The target was a Bacillaceae protein containing a LAGLIDADG homing endonuclease domain, and the site was a patch where helix meets strand. The binder was a nanobody, numbered sequentially along its chain. All structures and effects on binding described here came from prediction, not from experiments.

Target sequence: MLKSWEAAYVAGIIDGEGTISFKNIDSKGKRNPVIAITSSDLKMLVFIQSLLSGSLSSKKMMISGQPTYIYTIEIKQKETIREALSQIQQFLRADHKKEEVERVLENFSSDSNRNILRPKQPASNMFLMEKAY

Starting nanobody: EVQLVESGGGLVQAGGSLRLSCVASGITIENRVMAWYRQPPGNERDWVATIFKGQTFYADSVKGRFTVSRDNAKNTLYLQMNSLEPEDTATYYCWDNKNNIWGQGTLVTVSS

The target presented L42, K43, V46, Q49 and S50 on the helical side, and S55, L56, S58, Y69 and Y71 on strands. The nanobody met this surface with CDR2, V33 of CDR1, framework W47, and W95 and N97 of CDR3. The starting design was the first template, and each variant was compared with the template, the best design up to that point.

F52W/F57Q was predicted to destabilize the complex severely. In CDR2, F52 had rested against target L42, L56, S58 and Y71, and F57 against L42, K43 and V46. The variant had no reliable pose, so its contacts were unknown. Tryptophan may have been too bulky, or glutamine too polar for a largely hydrophobic patch.

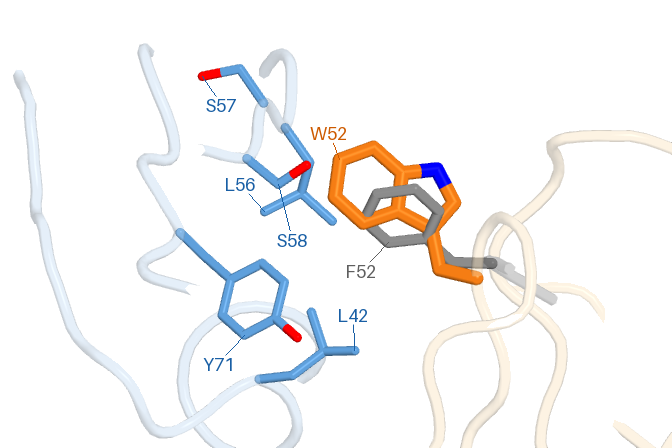
F52W near target L42, L56, S58 and Y71, with the old side chain gray, the new one orange and target residues blue. Here and below, any dashes link polar atoms that lie close in one sampled model; the text goes by what most predictions agree on, which may be fewer bonds.

T50M/F57Y gave a large predicted loss. CDR2 residue T50 had touched target V46, which also supported binder F57. The model could not place this variant with confidence, but a longer methionine and an added hydroxyl might have crowded the helix.

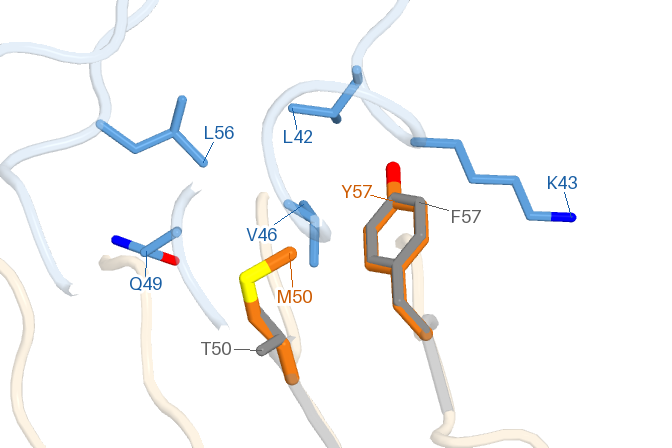
T50M/F57Y laid onto the template's pose, near target L42, K43, V46, Q49 and L56.

For T50K/K53S, the predicted effect was strongly negative. Lysine brought a long, charged side chain to the position facing target V46, while serine replaced the CDR2 lysine that had hydrogen-bonded to target S58. No dependable pose emerged, and burying a charge beside valine was one plausible cost.

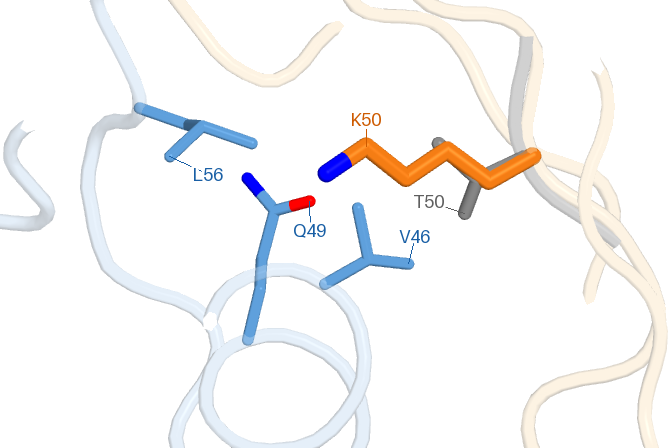
T50K overlaid on the template's pose, with target V46, Q49 and L56.

F52I/N100S was predicted to bind more weakly, and its placement was uncertain. N100 in CDR3 had only grazed target Q77, whereas binder F52 had spanned helix and strand. A branched isoleucine probably could not cover the same surface as a flat ring, though the two mutations were not separated.

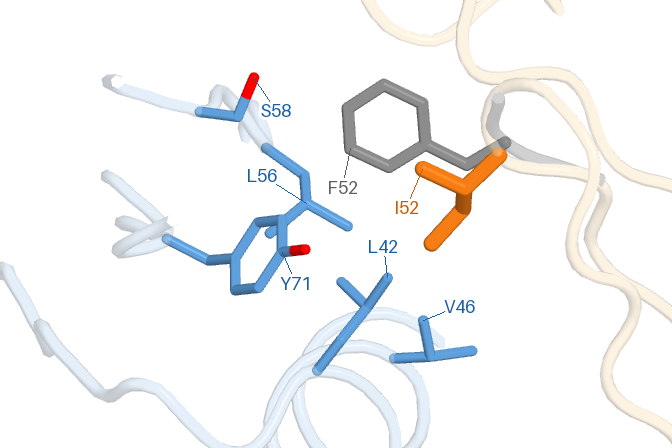
F52I in the template's pose, among target L42, V46, L56, S58 and Y71.

With N97Y/N100Y came a large predicted loss. Binder N97 had hydrogen-bonded to target Q49 and the L56 backbone while lying against target S55. A tyrosine seemed unlikely to reproduce that compact geometry, and a second ring added more bulk to CDR3, but there was no trustworthy pose to check.

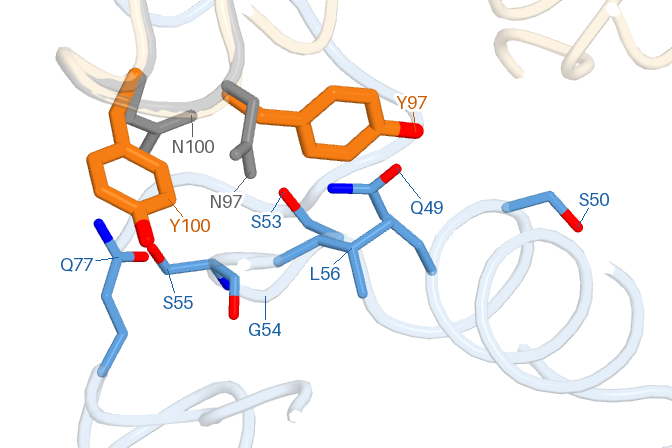
N97Y/N100Y laid onto the template's pose, near target Q49, S55, L56 and Q77.

V33I/T50L was predicted to bind much more weakly. Both mutations enlarged side chains already touching the target, V33 at L56 and T50 at V46. The variant found no convincing placement, perhaps because at least one of these spots lacked room.

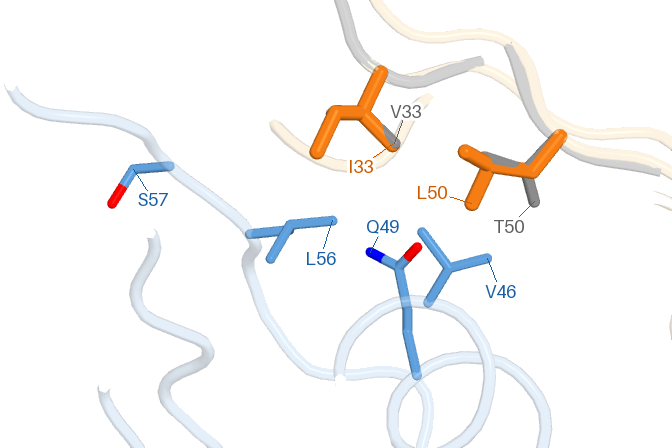
V33I/T50L superposed on the template's pose, beside target V46, Q49, L56 and S57.

The predicted effect of T50S/N97L was also strongly negative, with no reliable pose. Serine lacked the threonine methyl that may have served the contact with target V46. Leucine, although close to asparagine in size, could form neither of the side-chain hydrogen bonds an amide might offer target Q49 and L56.

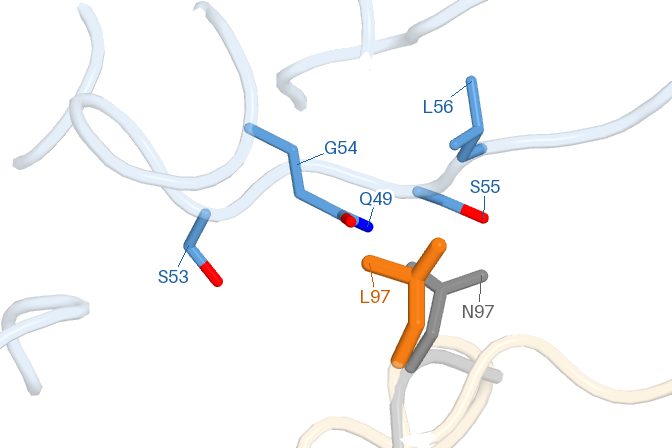
N97L in the template's pose, near target Q49, S55 and L56.

Q55G/N100Q was predicted to destabilize the complex greatly and left the pose unresolved. Q55 in CDR2 had only brushed target L42 and Y71, as binder N100 had Q77. Such faint contacts did not explain the result, although glycine might have loosened the loop.

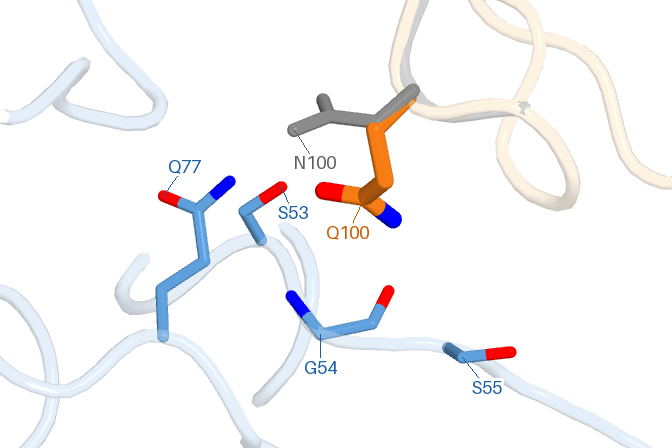
N100Q overlaid on the template's pose, with target S53, G54, S55 and Q77.

F57G/N97Q produced a large predicted loss. Glycine removed the side chain that had covered target L42, K43 and V46. Glutamine kept the amide of binder N97 but extended it by one carbon, possibly overshooting its partners. With no credible pose, either could have been responsible.

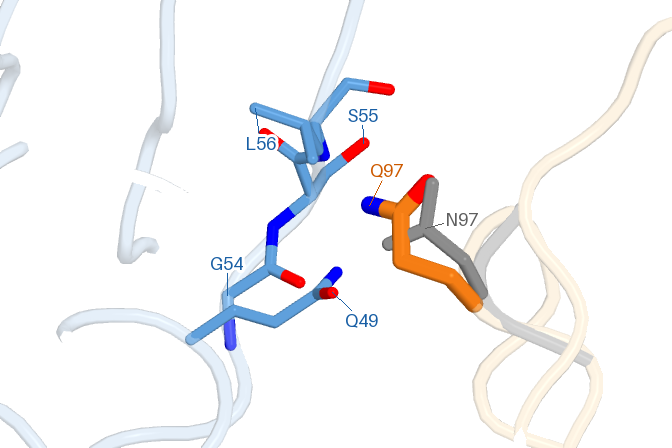
N97Q laid onto the template's pose, near target Q49, S55 and L56.

V33I/K53L was predicted to bind more tightly and became the template. Binder I33 kept the contact with target L56, and L53 exchanged the lysine's hydrogen bond to target S58 for packing against Y69. Binder N97 lost its contact with target S55 but kept its hydrogen bonds. Leucine against an aromatic ring plausibly helped, though neither mutation was tried alone. Since I33 was tolerated here, T50L became the likelier cause of the V33I/T50L loss.

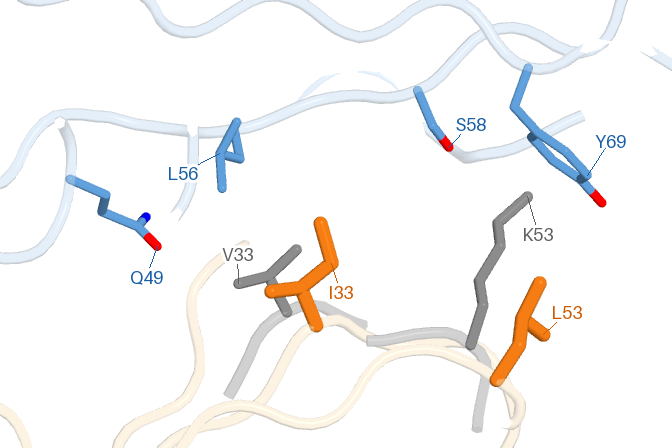
V33I/K53L with target Q49, L56, S58 and Y69.

F52R/N97D was predicted to bind far more weakly, and could not be placed reliably. Arginine put a charge where binder F52 had lain against target L42, S58 and Y71. Aspartate kept the shape of binder N97 but lacked its hydrogen-bond donor, which the target L56 backbone may have required.

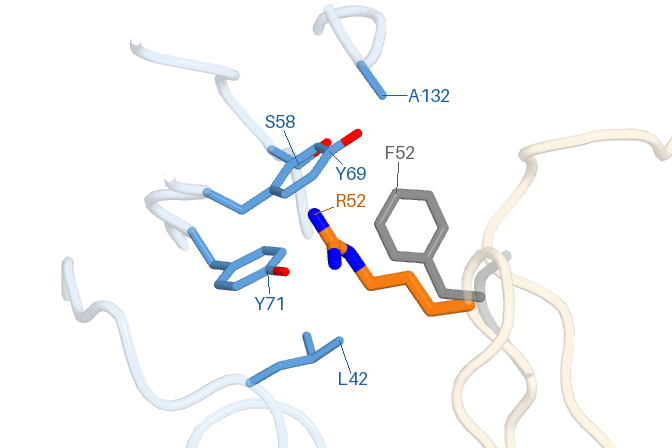
F52R in the template's pose, near target L42, S58, Y69 and Y71.

For L53F/I101L, the predicted effect was negative. The pose shifted, and binder F53 made no steady contact where leucine had met target Y69. CDR3 position 101 had no lasting contact before or after, so the lost packing was the more visible explanation.

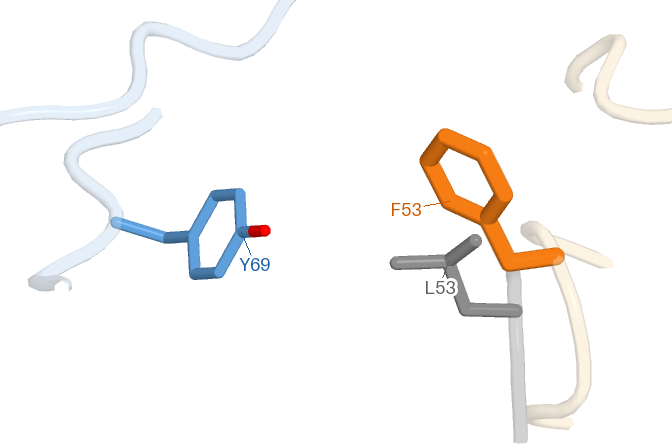
L53F and target Y69.

F57L/N100S gave a predicted loss. Binder L57 still reached target L42, K43 and V46, and position 100 had no steady contact in either design. The pose moved and binder Q55 gained a hydrogen bond to target Y71, so the contacts did not account for the outcome. N100S had also been in an earlier losing variant and could have contributed.

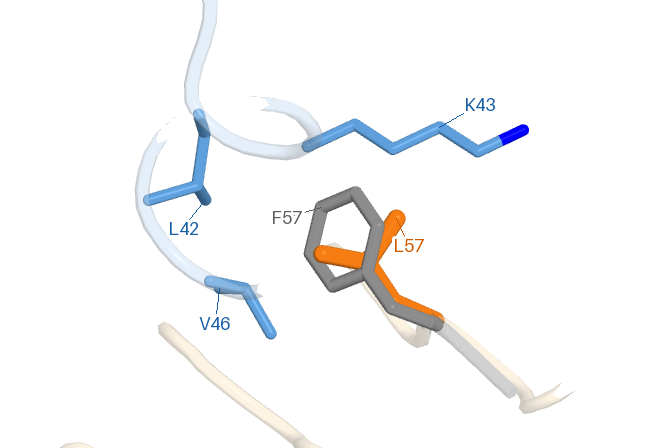
F57L against target L42, K43 and V46.

F57V/N99D was predicted to stabilize the complex and became the template. The smaller binder V57 retained target K43 and V46 but released L42. In the shifted pose, binder Q55 lay against L42 and hydrogen-bonded to target Y71. Valine may have let CDR2 settle more favorably, although that bond had also appeared with F57L/N100S. D99 in CDR3 made no steady contact, and its share remained unknown.

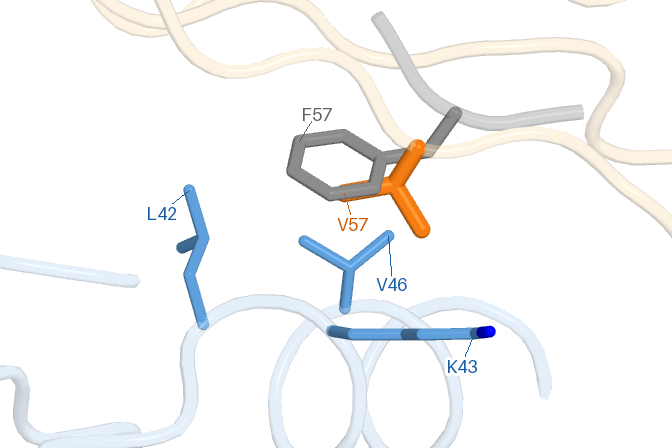
F57V beside target L42, K43 and V46.

L53P/Q55T left predicted binding about unchanged, and the template stayed. Binder P53 still met target Y69, but T55 lost the hydrogen bond to Y71 and only skimmed that residue and L42. As the pose shifted, binder F52 traded target S58 and Y69 for V46 and L56, I33 gained target S57, and W47 left target S50. These changes may have roughly cancelled.

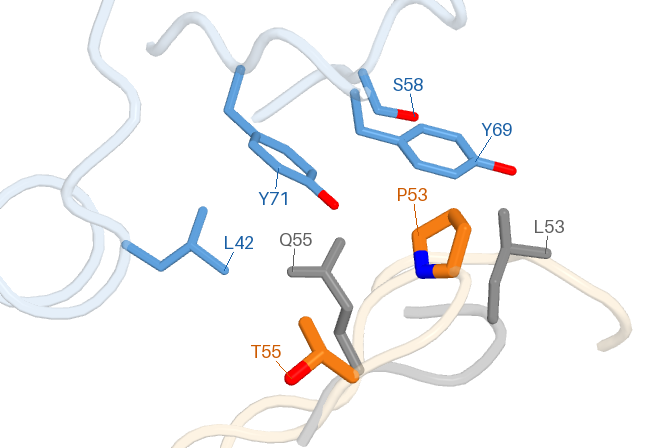
L53P/Q55T with the old binder laid onto the new pose, near target L42, S58, Y69 and Y71.

E30S/G54D brought a predicted gain and was carried forward. Neither CDR1 position 30 nor CDR2 position 54 touched the target steadily before or after, so contacts offered no explanation. An indirect effect of loop shape or of the relocated negative charge was possible.

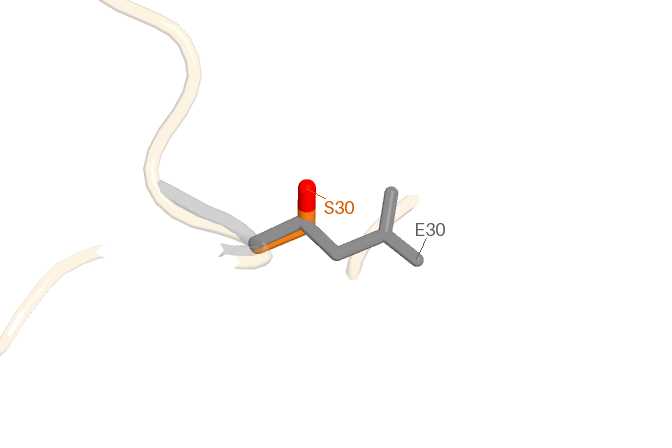
E30S with the old binder laid onto the new pose and no target residue close enough to draw.

The best design was therefore E30S/V33I/K53L/G54D/F57V/N99D. It was predicted to bind much more tightly than the start, with moderate confidence in the modelled interface.

Final nanobody: EVQLVESGGGLVQAGGSLRLSCVASGITISNRIMAWYRQPPGNERDWVATIFLDQTVYADSVKGRFTVSRDNAKNTLYLQMNSLEPEDTATYYCWDNKDNIWGQGTLVTVSS

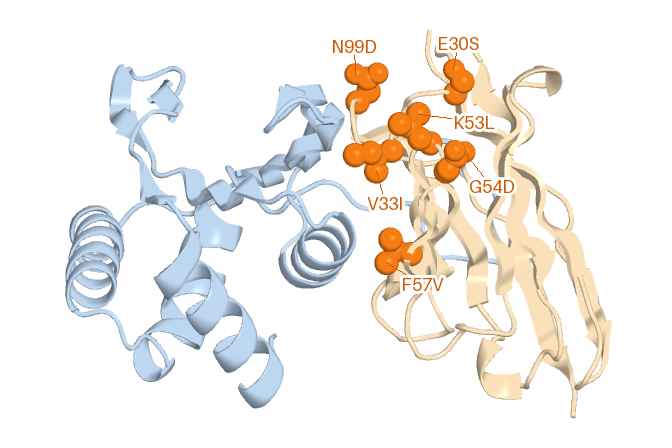
The final complex, with the target pale blue, the binder pale orange and the side chains that differ from the start as orange spheres.

Overall, the predictions favored snug, mostly nonpolar packing with a few well-placed amides. On the strand side, this meant binder F52 spanning target L42, S58, Y69 and Y71, I33 on target L56, and a compact nonpolar residue at binder position 53, leucine or possibly proline, on Y69. Along the helix, binder W47, T50 and V57 surrounded target V46, and W95 met Q49. Binder N97 hydrogen-bonded to target Q49 and the L56 backbone, and binder Q55 to Y71, though the latter bond could be lost without a net penalty alongside L53P.

The predictions disfavored every variant that replaced binder T50, F52 or N97, as well as those with phenylalanine at 53 or glycine at 55. At binder position 57, valine was favored, while variants with glycine, glutamine, tyrosine or leucine lost ground. Variants changing binder N100 also fared worse despite its marginal contact. Because mutations always came in pairs, these preferences were inferences rather than isolated effects.